# Side chains at the interface of a minibinder and a cupin

Target, a quercetin dioxygenase-like cupin family protein from Actinomycetes: MTPPSASQIRTPAITTPDTQQTVSFLGELYHLRVTGDETGGAFAVVETTGRRGHGSPMHVHRSASETFVVLEGELRVIVDGREHLAGAGSAAVLPAGRPHGFVVTSDSARYLTLHHGPAFADFLVEASAGPDRLGEIAARHGIDLVGPPPLP

Starting minibinder, 86 residues: GLSEEEKELATIHLVYFKAEYKPEDKIEVAKILLDEYKDNLKELADIFVEIIGELEDIAKESKNEELVEEVKKLINEIKKESIKNN

Predicted structure:
Amino acid sequence: MTPPSASQIRTPAITTPDTQQTVSFLGELYHLRVTGDETGGAFAVVETTGRRGHGSPMHVHRSASETFVVLEGELRVIVDGREHLAGAGSAAVLPAGRPHGFVVTSDSARYLTLHHGPAFADFLVEASAGPDRLGEIAARHGIDLVGPPPLP
Amino acid sequence: GLSEEEKELATIHLVYFKAEYKPEDKIEVAKILLDEYKDNLKELADIFVEIIGELEDIAKESKNEELVEEVKKLINEIKKESIKNN
């Protein structure tokens, strides 16, 4: 019932932006609002402010579901080849194994990404240190890159 | 010409292109990038030189002759479009 590497969350944690890690990757800042340190490896929550055209490549998480919530602006979300415009308040649940990607279509957007397990946050930390061989880095964290970033 | 934001996005697309996709996926991504940027190839010459280099590596390493021919055709198309958009 829990993710393979997760333990039960047993200790409350309240953190603030001044103690949270920020990761710079491909010209954007990712705020690691919740990491495996707070959740015993159960999930991570990342907040991003993206400009028009920023987003993710098309990718697959092998074993971790992803959920995102749009706080401001608009994203175009592609999952299983279908497109959806997601404005503020929209959410997408993207199960493991399903190809998906997204792109900011408004001037800017702010959104949260929740990932089951610690892998996405760990990926960001490793990739930000040196994006050479990005596909190999992603694969070590259970992420297969399967197509280009969607265009806005 | 391309805005600074558009140039940044093209650079980001190159980073993802250099990721470890399967050869057939890299060919498809290269076609998409060419179609998107074909009117601005001169401004993005350094990016497309790197794309050509990656495609050349696929052609050198592949034993699939149909794939190699497809790659060579794509390289020639990129070069031809670069001349037309001086």

The site combined target loops bearing L26 and G53 to P57, a helix bearing L134, and a strand and tail running from D144 onward. The binder's first helix lay against the loops, while its following loop and second helix met the strand and tail.

All structures and outcomes here reflect a prediction model's reading of the interface, not laboratory measurements. Below, residues belong to the binder unless marked as the target's.

## 1. D25Y and E36Y

The mutant with D25Y and E36Y was superior to the start by the score and became the running best. In helix 2, Y25 packed against target V146, which aspartate had only grazed, and Y36 reached target P152 as well as L151. Y16 also gained a hydrogen bond to the backbone of target G55. Rings plausibly suited this nonpolar stretch better than carboxylates, though neither swap was tested alone.

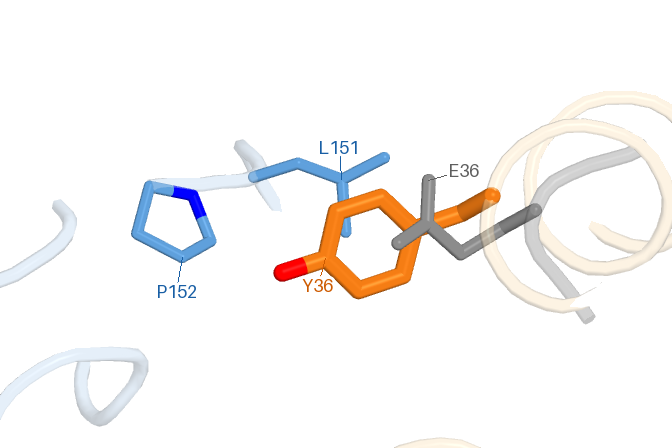
E36Y is shown with the old side chain in gray, the new one in orange, and target L151 and P152 in blue. Throughout, dashed lines are the polar contacts of just the one model drawn; only those that persist from model to model count as bonds in the text.

## 2. H13E, Y16F, Y25F and V29W

Together, H13E, Y16F, Y25F and V29W were predicted to be severely damaging. F16 lacked the tyrosine hydroxyl and lost the hydrogen bond to target G55, while E13 placed a charge against nonpolar target P149. F25 still met target V146. W29 spread across target G147 to P149, but I32 lost target P148. The missing bond, added charge or bulk could each have contributed.

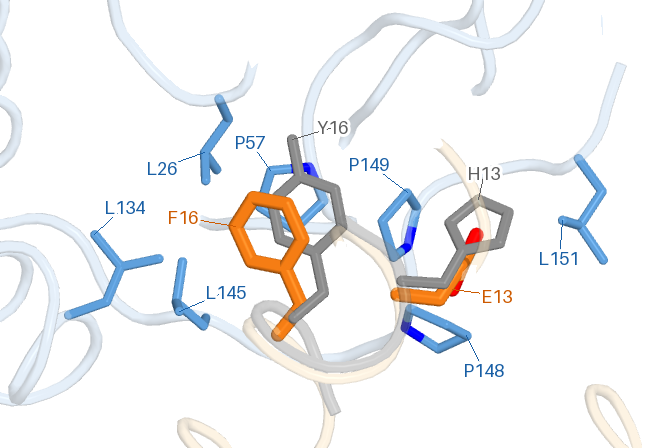
Y16F and H13E are shown with target L26, P57, L134 and P149.

## 3. E8R, L9E, V15K and Y36L

Combining E8R, L9E, V15K and Y36L was computed to be highly unfavorable. The binder could not be placed reliably, leaving only the old contacts as clues. E8 had formed a salt bridge with target R51, which arginine would be expected to repel. L9 and V15 had covered target G53 and L26, neither a natural partner for a charge, and Y36 had rested on the target's tail.

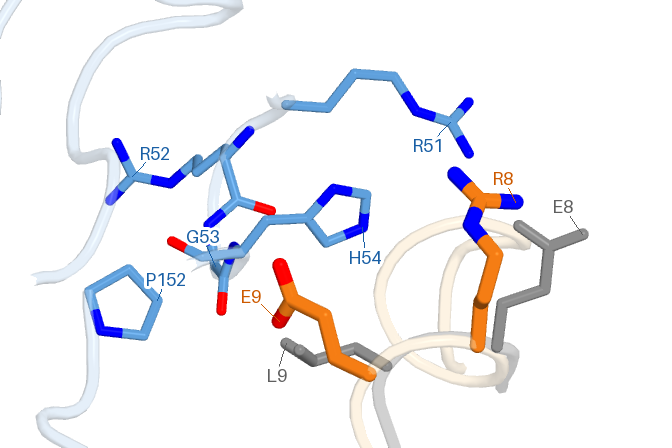
E8R and L9E are laid onto the earlier pose beside target R51 to H54.

## 4. L9N and Y16T

With L9N and Y16T, the design was far inferior by the score, and its position on the target became uncertain. L9 had touched target G53, while Y16 had nestled among target L26, S56, P57, L134 and P149. Threonine was probably too small to fill that space, although the polar N9 may have shared the blame.

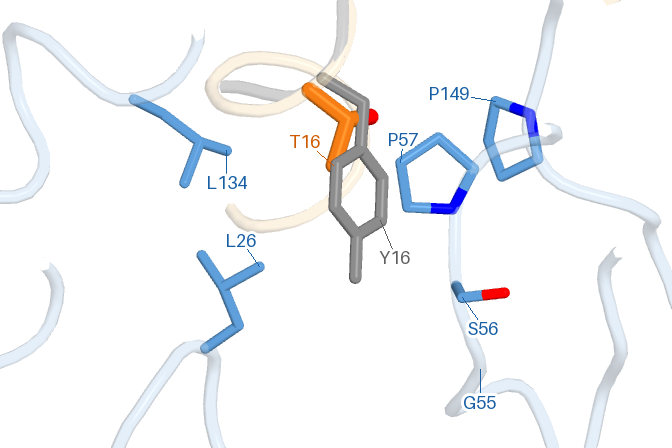
Y16T is shown among target L26, G55, P57, L134 and P149.

## 5. E8D and E20I

The swaps E8D and E20I were predicted to be tolerated, without displacing the running best. The shorter D8 lost the salt bridge to target R51, and I20 in the loop only brushed target L145 and G147. The bond from Y16 to target G55 also vanished, suggesting that neither polar link was indispensable here.

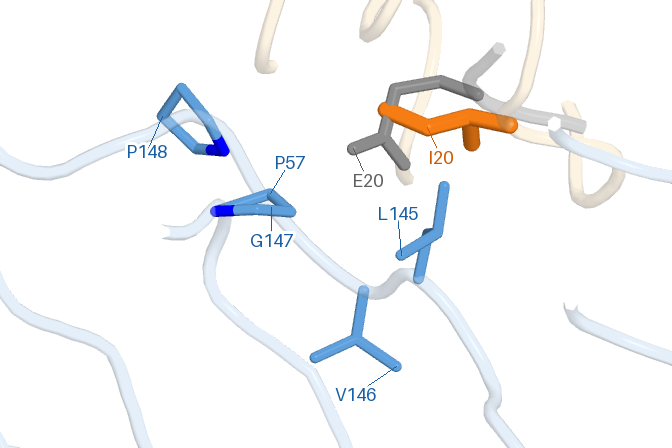
E20I is shown beside target P57 and L145 to P148.

## 6. I12Y and Y36I

Pairing I12Y with Y36I was computed to be unfavorable. Y12 kept target L26, added target H54 and P149, and bonded to the backbone of target G55, while Y16 lost that bond and the binder shifted. I36 retained target L151 but not P152. The larger residue at 12 may have gained its contacts at the expense of the overall fit.

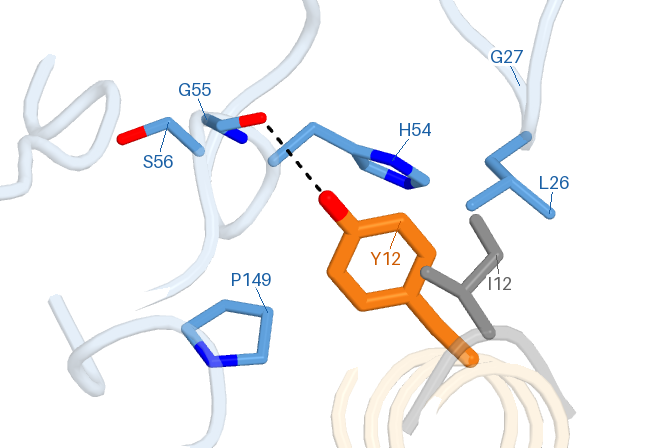
I12Y is shown with target L26, H54, G55 and P149.

## 7. Y21K and V29F

Y21K with V29F was predicted to be advantageous, and both were carried forward. K21 in the loop rested against target G135, which tyrosine had scarcely reached. F29 extended helix 2's coverage from target P148 to P149, and E20 gained a hydrogen bond to the backbone of target G147. Aromatic rings stack well on prolines, offering one possible reason for the pair's gain.

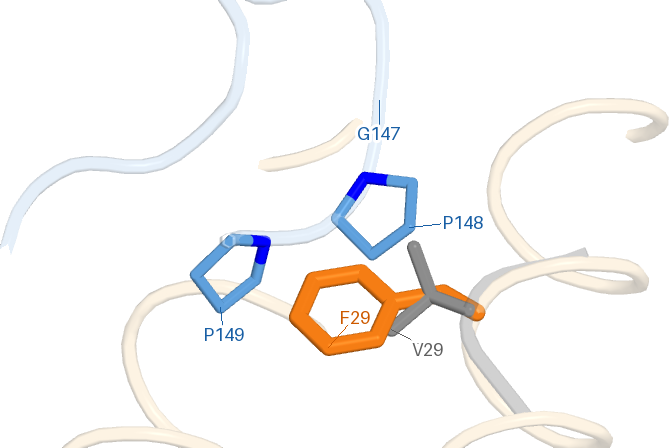
V29F is shown beside target G147, P148 and P149.

## 8. E8D, I12Y, A19H and I32W

The mutant carrying E8D, I12Y, A19H and I32W was far inferior to the running best by the score. No dependable bound arrangement emerged. Previously, I12 had met target L26, A19 target L134, and I32 target P148 and L151. Enlarging all three may have overcrowded the interface, while shortening E8 put its salt bridge at risk.

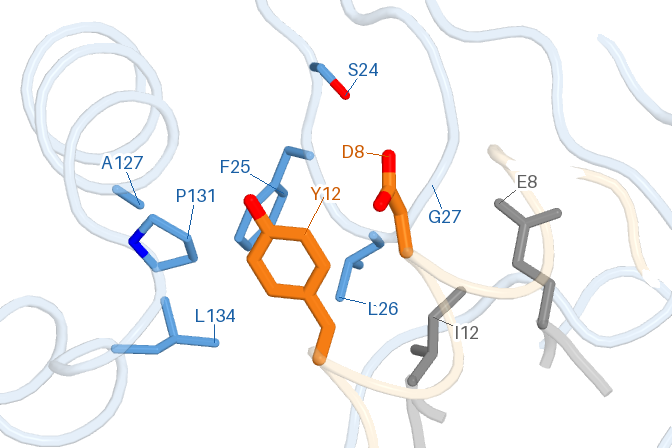
I12Y and E8D are shown with target S24 to G27, P131 and L134.

## 9. H13M and A19L

Introducing H13M and A19L into helix 1 was computed to be strongly unfavorable. M13 packed more fully than histidine against target P149 and L151, and L19 stayed on target L134. However, V15 lost target L26, and Y16 and E20 lost their hydrogen bonds to the target backbone. Extra bulk at 19 may have kept the helix from seating closely.

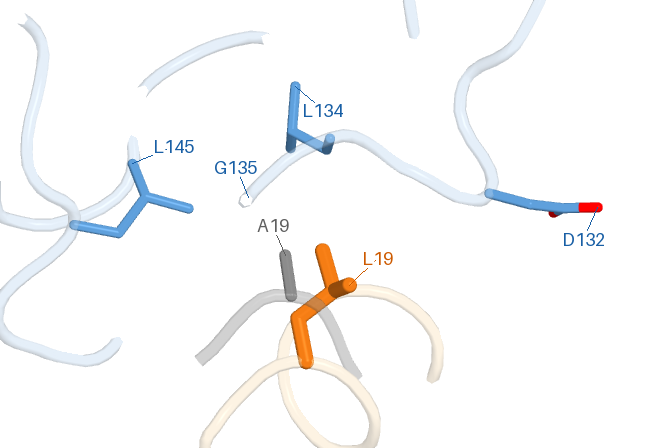
A19L is shown near target L134, G135 and L145.

## 10. H13Y and Y25H

H13Y and Y25H together were predicted to be damaging. Y13 settled onto target P149 and L151, which histidine had only skimmed. H25 kept the contact with target V146 and added a hydrogen bond to its backbone. These apparent gains did not explain the result.

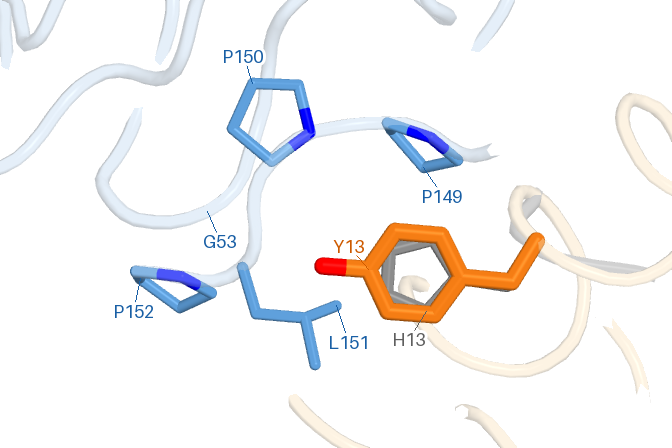
H13Y is shown with target G53 and P149 to P152.

## 11. L9Q and I12F

The L9Q and I12F mutant was inferior by the score. L9 had covered target G53 and H54, whereas Q9 kept only the former. F12 reached target G27 in addition to L26. The loss of leucine's nonpolar packing, or an awkward ring at 12, could have outweighed that extra reach.

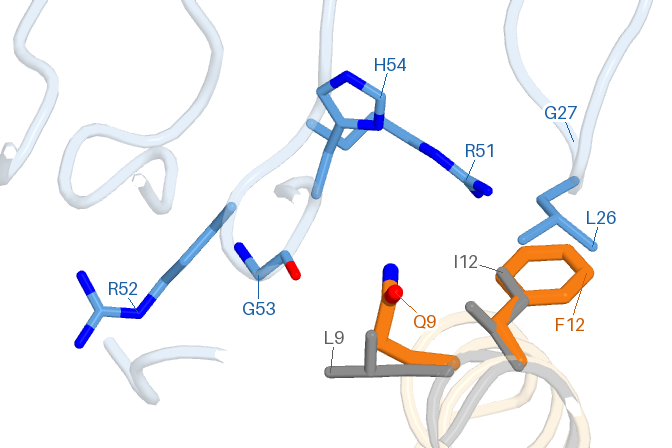
L9Q and I12F are shown with target L26, G27, G53 and H54.

## 12. Y25H and I78V

Y25H, now paired with I78V, was computed to be unfavorable. Histidine, like tyrosine, touched target V146, and position 78 in helix 4 made no lasting target contact before or after. Both mutants containing H25 fell behind, hinting at a poor match, but V78 might also have loosened the binder's own packing.

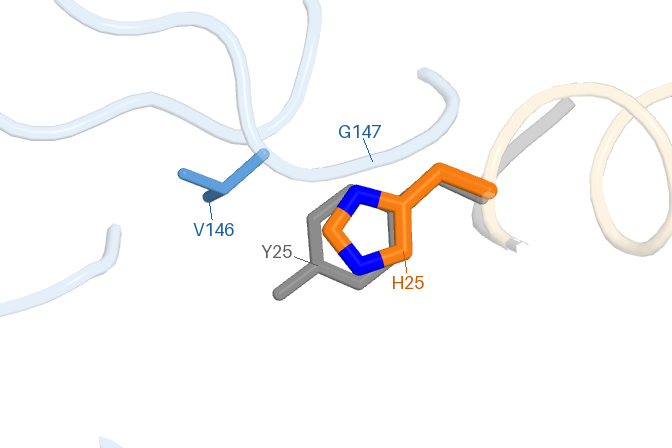
Y25H is shown beside target V146 and G147.

## 13. A19G, E20L, D35K and Y36K

The combination of A19G, E20L, D35K and Y36K was superior by the score and became the running best. L20 exchanged glutamate's hydrogen bond for packing along target L145, V146 and G147. G19 gave up target L134, which V15 picked up, and Y16 gained target S56. Neither new lysine held a steady contact, so Y36's packing on the target's tail was lost.

In this design, K21 formed a salt bridge with target D144 and a backbone hydrogen bond with target L145, despite approaching the positive target R62. Glycine may have let the loop settle its leucine against the nonpolar strand, but no single swap could be credited.

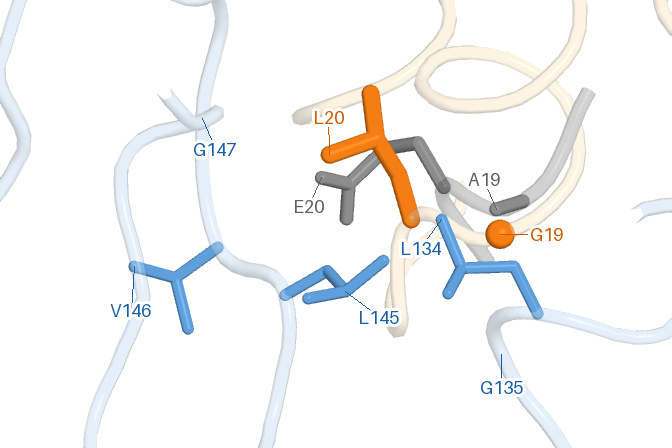
E20L and A19G are shown with target L134, G135 and L145 to G147.

## 14. K21M and F29L

K21M plus F29L was computed to be about neutral and was not carried forward. M21 kept the backbone bond to target L145 but lost both the attraction to target D144 and the repulsion from target R62, effects that may have cancelled. L29 still covered target P148 and P149, suggesting that a ring was optional.

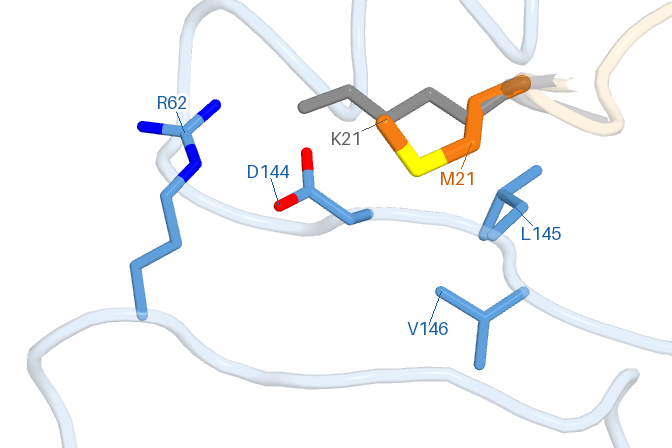
K21M is shown near target R62, D144 and L145.

## 15. L9H and L20Q

Swapping in L9H and L20Q was predicted to be damaging. H9 kept target G53 but lost target H54. Q20 bonded to the backbone of target G147 but no longer packed against target V146. Both swaps replaced leucine with something more polar, and the new hydrogen bond apparently did not compensate.

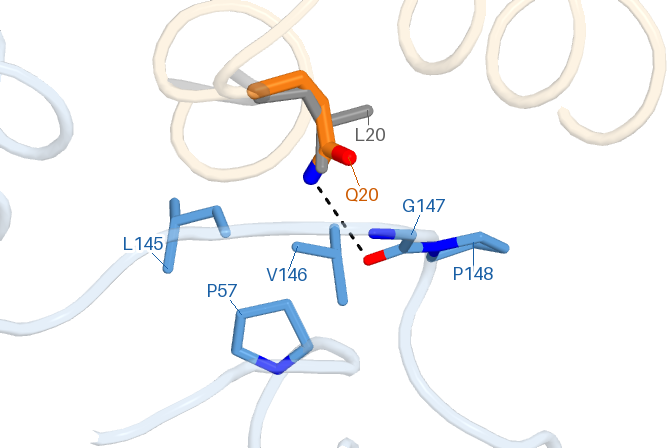
L20Q is shown beside target P57 and L145 to P148.

## 16. I12L and Y25S

I12L and Y25S were predicted to be tolerated, leaving the running best unchanged. L12 touched target F25 as well as L26, and S25 traded packing on target V146 for a hydrogen bond to its backbone. E5 gained a salt bridge with target R51, while L9, Y16 and L20 each lost some packing. The gains and losses seemed to balance.

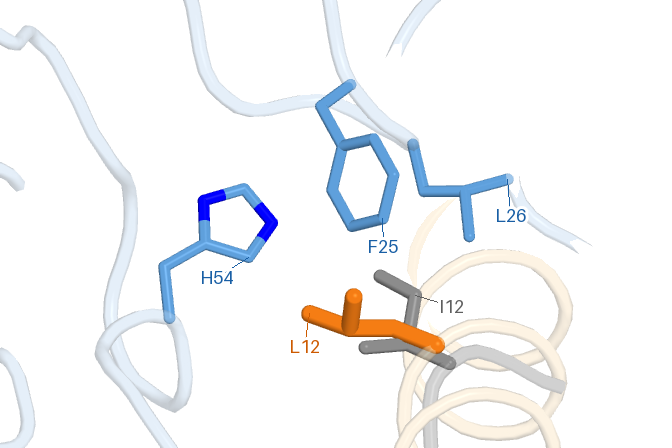
I12L is shown with target F25, L26 and H54.

## What this target wants from a binder

The overall best was mutant 13, far superior to the start by the score. It differed from the start by A19G, E20L, Y21K, D25Y, V29F, D35K and E36K.

Its sequence: GLSEEEKELATIHLVYFKGLKKPEYKIEFAKILLKKYKDNLKELADIFVEIIGELEDIAKESKNEELVEEVKKLINEIKKESIKNN

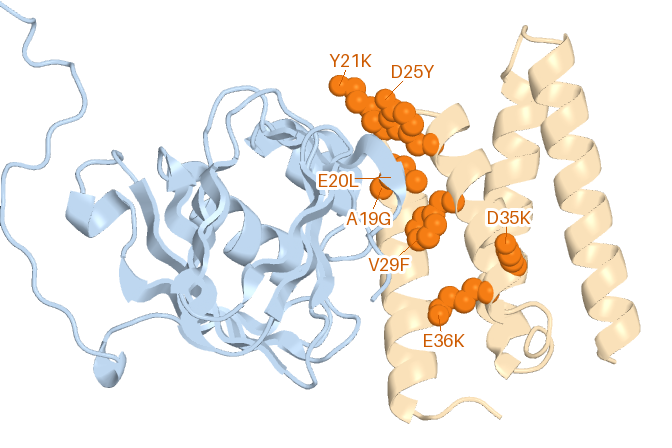
The final complex is shown with the target in pale blue, the binder in pale orange, and side chains that differ from the start as orange spheres.

The predictions favored a largely nonpolar interface with a few hydrogen bonds to the target backbone. On helix 1, this meant tyrosine at 16 among target L26, P57, L134 and P149, leucine at 9 over target G53 and H54, and aliphatic residues at 12 and 15 against target L26. E8 paired with target R51, though that bridge appeared dispensable.

Toward the target strand, they favored a small residue at 19, leucine at 20, and a backbone bond from lysine or methionine at 21. Helix 2 met target V146 with tyrosine or serine at 25, and the target's P148 and P149 patch with I32 and phenylalanine or leucine at 29. Contact from position 36 was not required.

The predictions disfavored mutants with polar residues at 9, rings at 12, bulk at 19, histidine at 25, or replacements for H13 or Y16. Because every swap came with others, these preferences remain inferences from combinations.